Substitutions in a minibinder against RNA exonuclease 4

The target is RNA exonuclease 4 from Neoptera, a group of winged insects, and the sequence may cover just one domain.

Target sequence: MSSDESQCVNDRLSKVTKEQEDINVVAIDCEMVGTRRGSILARVSIVNSKGETICDKFVKPTGKVIDYRTPVSGIRPRDIENGEAFAKVRQEVVKILKNKILVGHGLKHDLEVLQISHPEHMIRDTSLHWKVKESSKLRTPSLKFLAKRLLGVTIQEGEHSSVEDAKAALQVYLKERKNWESS

Starting binder, 65 residues: MTEKEIEEYLKEIEKELKKLLKLGQTEQSKNDQLERYEKFLRKGKMTFEEAIKDIREQIESIKKQ

This is the structural model for those sequences.
Amino acid sequence: MSSDESQCVNDRLSKVTKEQEDINVVAIDCEMVGTRRGSILARVSIVNSKGETICDKFVKPTGKVIDYRTPVSGIRPRDIENGEAFAKVRQEVVKILKNKILVGHGLKHDLEVLQISHPEHMIRDTSLHWKVKESSKLRTPSLKFLAKRLLGVTIQEGEHSSVEDAKAALQVYLKERKNWESS
Amino acid sequence: MTEKEIEEYLKEIEKELKKLLKLGQTEQSKNDQLERYEKFLRKGKMTFEEAIKDIREQIESIKKQ
Repeated sequence: MSSDESQCVNDRLSKVTKEQEDINVVAIDCEMVGTRRGSILARVSIVNSKGETICDKFVKPTGKVIDYRTPVSGIRPRDIENGEAFAKVRQEVVKILKNKILVGHGLKHDLEVLQISHPEHMIRDTSLHWKVKESSKLRTPSLKFLAKRLLGVTIQEGEHSSVEDAKAALQVYLKERKNWESS
Repeated sequence: MTEKEIEEYLKEIEKELKKLLKLGQTEQSKNDQLERYEKFLRKGKMTFEEAIKDIREQIESIKKQ
């Protein structure tokens, strides 16, 4: 193989690698409703590194709902009565998240209601990266606080939106990415 | 909307939310919902009638299950 052919192949491989790194970040947020046994998934939204929505699904309840949490979650009975089957949504989410850096805020709860795991080294949880002083105690910041402080954006003025929240978590991560990944 | 009107609306909203306690919701959930409805009313993002409709739809849906 000539040196010109080797260099051309390497250039193409480098481009593919950079494009995959750009595609390899997704952000997720879930809305949940309450059952007697705890929270279950009601909506899941995933955005790519460009902030484009690549999944936004309402999910049919997997148990008896006793608390729609509507003024927080934005979920009403009609939204999830005809939602997609949990197993189908879970399968789609697993496929999307494979080999991705997963960004979100409070991801433990999202992964629990999705009933999935994700490699720890591929997780970027904005709720765990910072602590804020409040009444002489260090506390986990809310996504609303981080969006305002780091991006100058006000979110969650009405009911929560998992699309809006996923985008906010993504932008918080991207803004701090250099510092986050260099430690 | 006056402070008196808001107080009267919130009393009625809380009365409806308390019915959800009997259906299994927690006191914390009731307080969280009431706080959110107050914020929405004061900011004009929701009417009293819309808030009551949302709560009653929750009640009806939970009972139907």

The target's site combines a loop from Gly63 to Arg69, helical turns around Pro71 and Pro77, and a charged patch including Lys144, Glu157 and Glu159. The binder meets it with its second and third helices and nearby loops. Nothing here is measured in a lab: both structures and outcomes are computed predictions. Each design modifies the current lead, initially the starting binder, and substitutions always refer to the binder.

Gln25Tyr with Lys43Gln is predicted to bind far more weakly than the current lead. Loop residue Gln25 hydrogen bonds to target Asp67 and the Ile66 backbone, while Lys43 on helix 2 forms a salt bridge with target Glu157. Glutamine cannot keep that charge pairing, but with no reliable pose, the cause stays open.

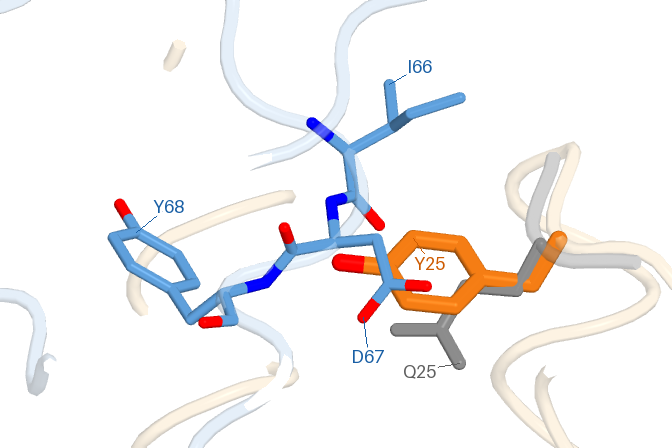
Gln25Tyr laid onto the earlier pose near Ile66, Asp67 and Tyr68, with the old side chain gray, the new one orange and target residues blue. Here and below, any dashes link polar atoms that lie close in one sampled model; the text follows the consensus of the predictions, so the two can differ.

Introducing Tyr37Trp and Glu57Trp strongly disfavors predicted binding. Tyr37 on helix 2 rests against target Pro71, and Glu57 on helix 3 only grazes target Pro77. The bulky indoles may not fit, though no trustworthy complex emerges to check.

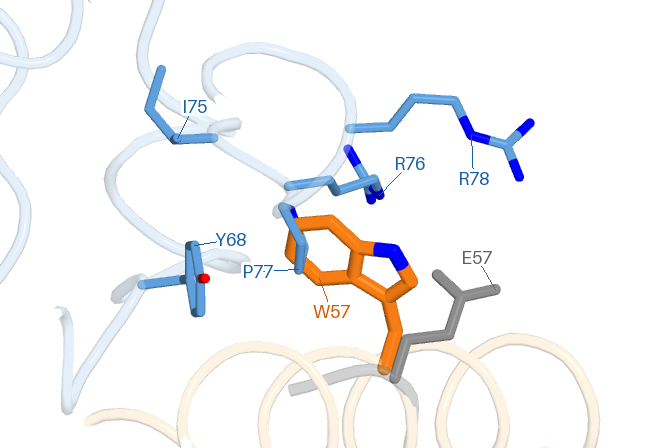
Glu57Trp overlaid on the earlier pose near target Arg76, Pro77 and Arg78.

Gln33Asn plus Ser61Thr is a large predicted regression. On helix 2, Gln33 packs against target Pro71, which Asn33 only brushes. On helix 3, Thr61 keeps the serine's contact with target Pro77 but loses its hydrogen bond and packing with Tyr68. Binder Gln65 also loses its hydrogen bond to Tyr68 and its packing on target Val65, so threonine's extra methyl may disturb this corner.

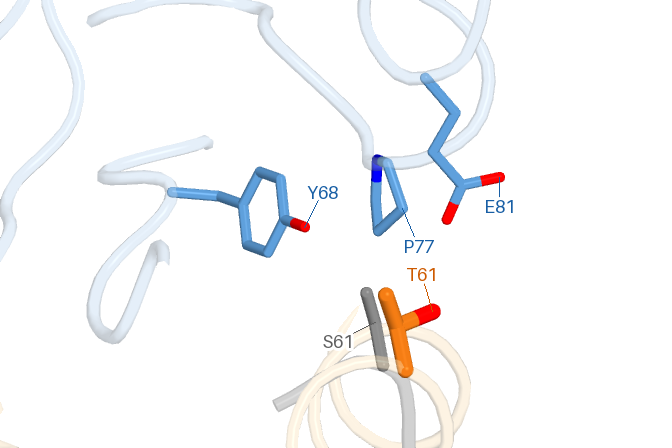
Ser61Thr beside target Tyr68, Pro77 and Glu81.

Following Gln25Glu and Gln58His, the binder is expected to bind much more weakly. Gln58 on helix 3 lies against target Tyr68 and hydrogen bonds to its backbone. Glu25 would bring a negative charge beside target Asp67, a plausible penalty, but the new pose is too uncertain to confirm it.

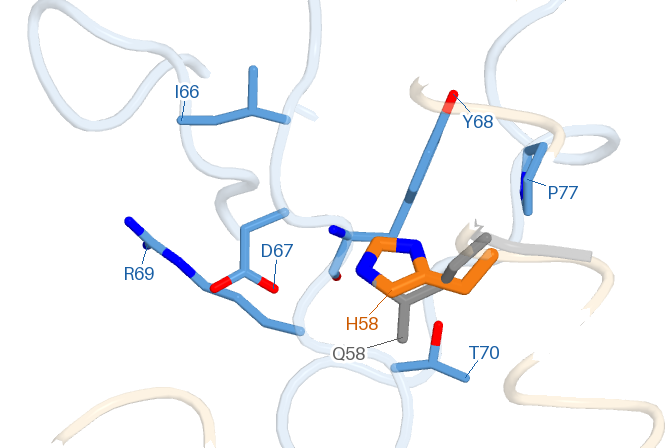
Gln58His superimposed on the earlier pose near target Tyr68, Thr70 and Pro77.

Against the current lead, Gln33Arg with Lys45Thr comes out far weaker in the prediction. Gln33 sits on target Pro71 and loop residue Lys45 on target Glu157. Threonine gives up reach and positive charge beside that acid, although without a dependable pose I cannot separate the substitutions.

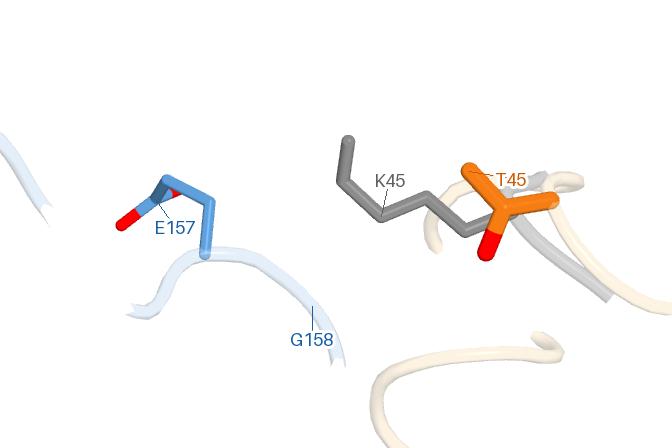
Lys45Thr laid onto the earlier pose beside target Glu157 and Gly158.

Placing Gln25Tyr and Gln58Glu at the interface heavily disfavors modelled binding. Both glutamines hydrogen bond to the backbone of the target's Ile66 to Tyr68 stretch, and neither replacement has a convincingly placed counterpart to those contacts. Tyr25 has now appeared in two weak designs, though never alone.

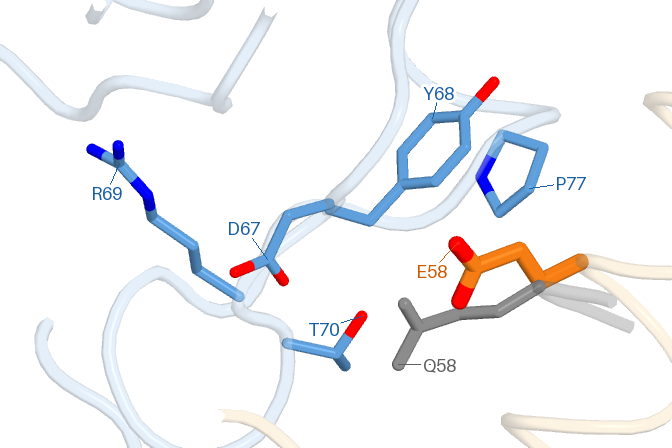
Gln58Glu near target Asp67, Tyr68 and Thr70.

With Gln25Met and Ser61Glu, the prediction falls well behind the current lead, and the binder finds no dependable placement. Methionine drops the polar group facing target Asp67. Glutamate puts a longer, charged side chain where serine nestles against target Tyr68 and Pro77, which may be a poor fit.

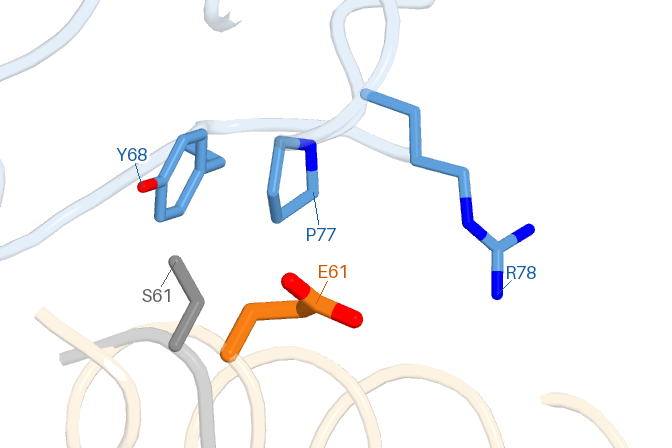
Ser61Glu near target Tyr68, Pro77 and Arg78.

After Arg36Tyr and Ser61Asp, predicted binding is much weaker. Arg36 on helix 2 packs on target Pro71 and Val72 and hydrogen bonds to the backbones of Pro71 and Gly158. A rigid ring may not follow that path, and position 61 again receives an acid, but the pose is unresolved.

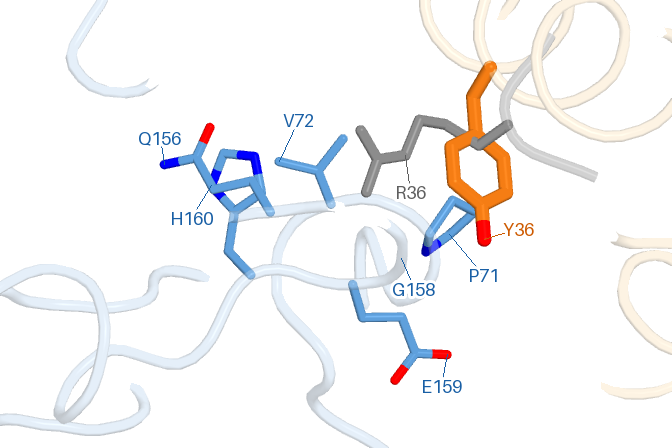
Arg36Tyr near target Pro71, Val72 and Gly158.

Ser29Tyr with Asp54Tyr is far weaker than the current lead by prediction. Ser29 on helix 2 hydrogen bonds to target Asp67, and Asp54 on helix 3 pairs with target Arg76, despite lying near Glu159. Added bulk or the lost charge pair could be responsible, as no credible pose distinguishes them.

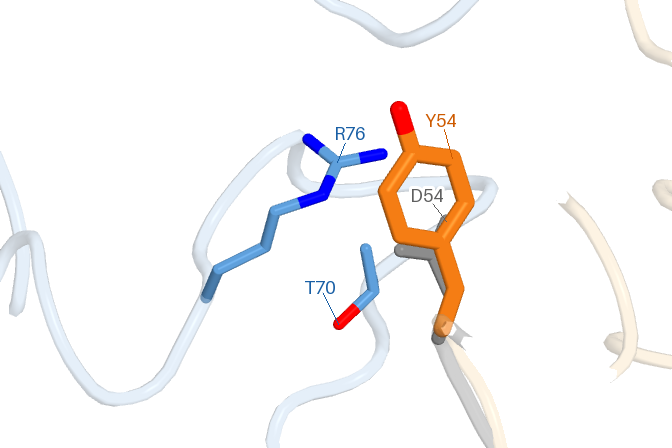
Asp54Tyr overlaid on the earlier pose beside target Thr70 and Arg76.

Together, Gly24Leu and Tyr37Val sharply disfavor computed binding, leaving the placement uncertain. Gly24 hardly meets target Ile66, but glycine may permit a loop shape that leucine resists. Valine also removes the ring that lies on target Pro71.

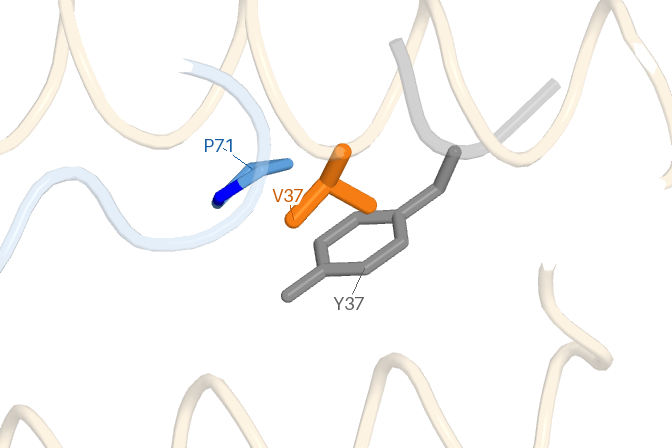
Tyr37Val superimposed on the earlier pose beside target Pro71.

Gln25Met plus Gln33Asn is a predicted improvement and becomes the current lead. Met25 gives up the hydrogen bonds to target Ile66 and Asp67 but still packs on Asp67, while Asn33 keeps the Pro71 contact. Binder Gln58 gains a hydrogen bond to target Thr70 and packing on Pro77, suggesting the binder settles differently. Both substitutions appeared in much weaker designs, which casts suspicion on their partners there, Ser61Glu and Ser61Thr.

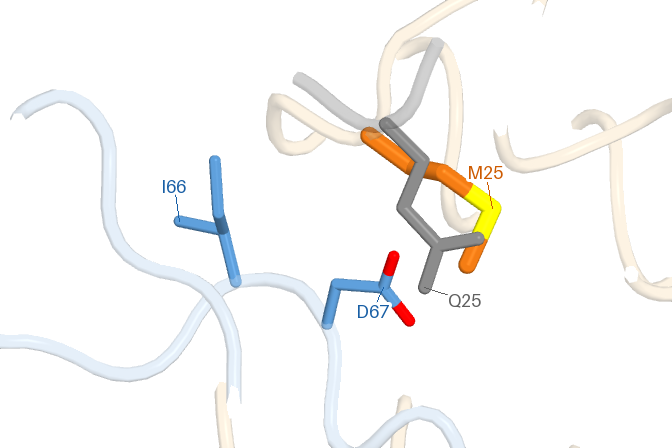
Gln25Met beside target Ile66 and Asp67.

Following Gln58Val and Ser61Ala, the binder is expected to bind more strongly, and both are carried forward. Val58 keeps the packing on target Tyr68 and Pro77 without the hydrogen bond to Thr70. Ala61 stays on Pro77 without the hydrogen bond to Tyr68. I infer that compact nonpolar groups suit these rings better, though neither substitution is tested alone.

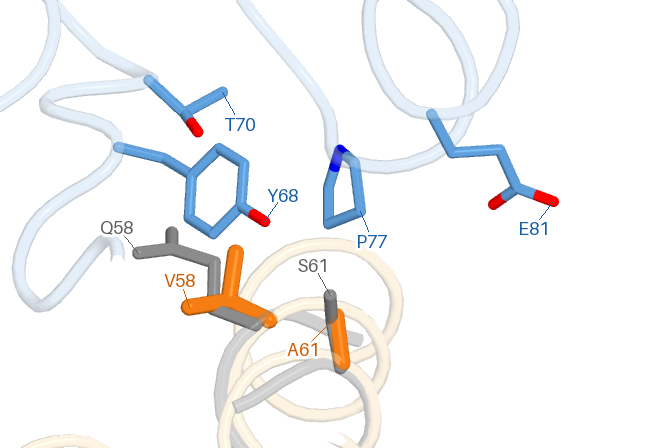
Gln58Val and Ser61Ala near target Tyr68, Thr70 and Pro77.

Compared with the current lead, Arg36Lys with Phe40Ser is predicted to be stronger, so it takes over. Lys36 still packs on target Pro71 and Val72 but loses arginine's backbone hydrogen bonds. On helix 2, Phe40 covers target Pro71, Gly158 and Glu159, whereas Ser40 just skims the first two. Binder Lys45 gains packing on target Glu157 and Gly158, while binder Lys43 comes near the like-charged target Lys144. Less bulk may let the Glu157 loop approach, but the contacts do not fully explain the gain.

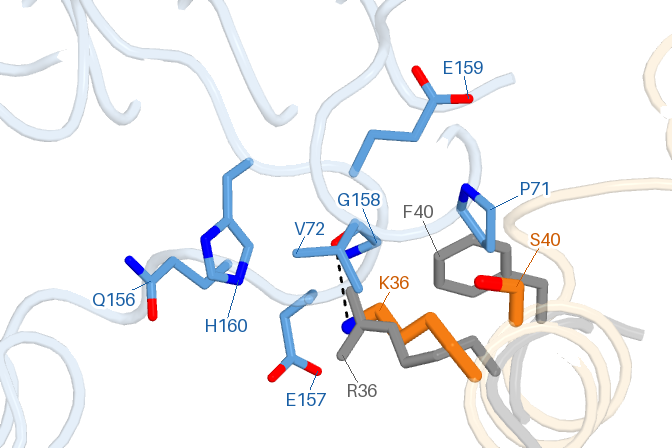
Arg36Lys and Phe40Ser near target Pro71, Val72, Glu157 and Gly158.

Asn33Ser and Gln65Phe together disfavor predicted binding and are dropped. In the current lead, Asn33 hydrogen bonds to target Asp67 and packs on Pro71, whereas serine scarcely reaches Pro71. At the binder's tail, Phe65 keeps contact with target Lys64 but loses glutamine's packing and backbone hydrogen bond with Val65. New contacts from binder Lys36 to target Gln156 and Gly158 apparently do not compensate.

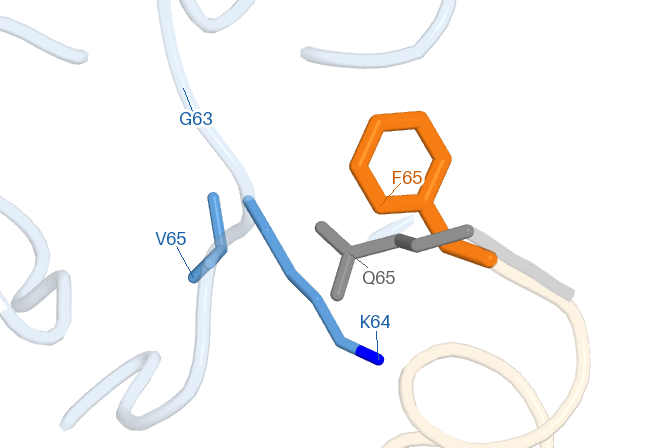
Gln65Phe beside target Gly63, Lys64 and Val65.

Ser29Asn plus Glu57Gln makes essentially no predicted difference, so the current lead stays. Asn29 trades the hydrogen bond to target Asp67 for packing. Glu57 by now forms a salt bridge with target Arg78, which Gln57 reduces to a glancing contact. Neither interaction seems essential, unless the effects cancel.

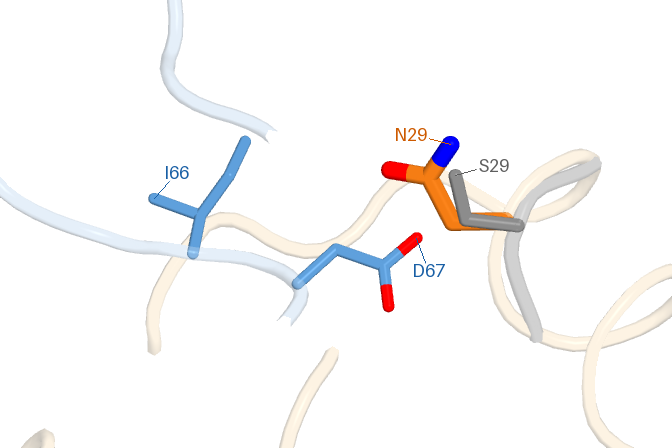
Ser29Asn beside target Ile66 and Asp67.

After Gly24Asp and Glu57Arg, the binder is expected to bind far more weakly, with no reliable pose. Arg57 would face target Arg78 with a like charge instead of a salt bridge. Asp24 replaces the flexible glycine near target Ile66, and either could account for the loss.

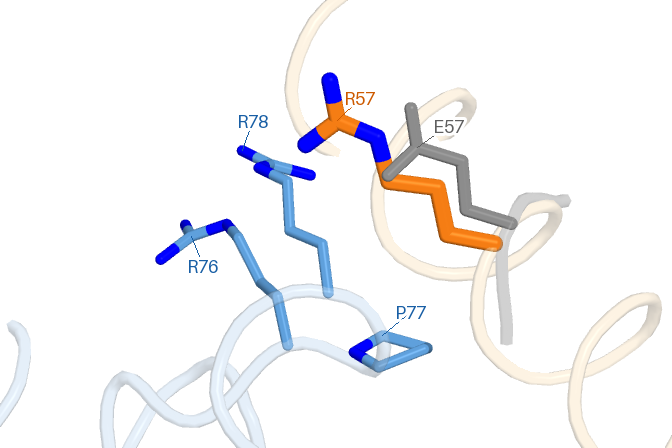
Glu57Arg laid onto the earlier pose near target Arg76, Pro77 and Arg78.

The best design carries Gln25Met, Gln33Asn, Arg36Lys, Phe40Ser, Gln58Val and Ser61Ala. It is predicted to bind far better than the starting binder, with a confidently modelled interface.

Final binder: MTEKEIEEYLKEIEKELKKLLKLGMTEQSKNDNLEKYEKSLRKGKMTFEEAIKDIREVIEAIKKQ

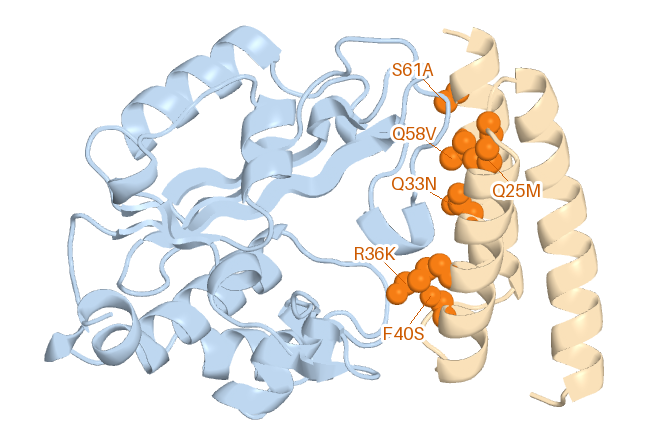
The whole final complex, with the target pale blue, the binder pale orange and side chains that differ from the start as orange spheres.

For this target, the predictions favor close packing around its two prolines, with polar contacts at the edges. Binder Asn33, Lys36 and Tyr37 surround target Pro71, with a small serine nearby at 40. Nonpolar Val58, Ala61 and Ile62 cover the target's Ile66, Tyr68 and Pro77 surface. Target Asp67 takes packing from Met25 and hydrogen bonds from Ser29 and Asn33, while binder Gln65 holds the target Val65 backbone. Binder Lys43 and Lys45 suit target Glu157, and binder Asp54 and Glu57 complement target Arg76 and Arg78, although neutral glutamine appears tolerable at 57.

The predictions argue against side chains larger than serine at binder position 61, tryptophan or arginine at 57, tyrosine or glutamate at 25, and replacing Gly24, Tyr37 or Asp54. Every substitution comes paired with another, so these preferences remain inferences.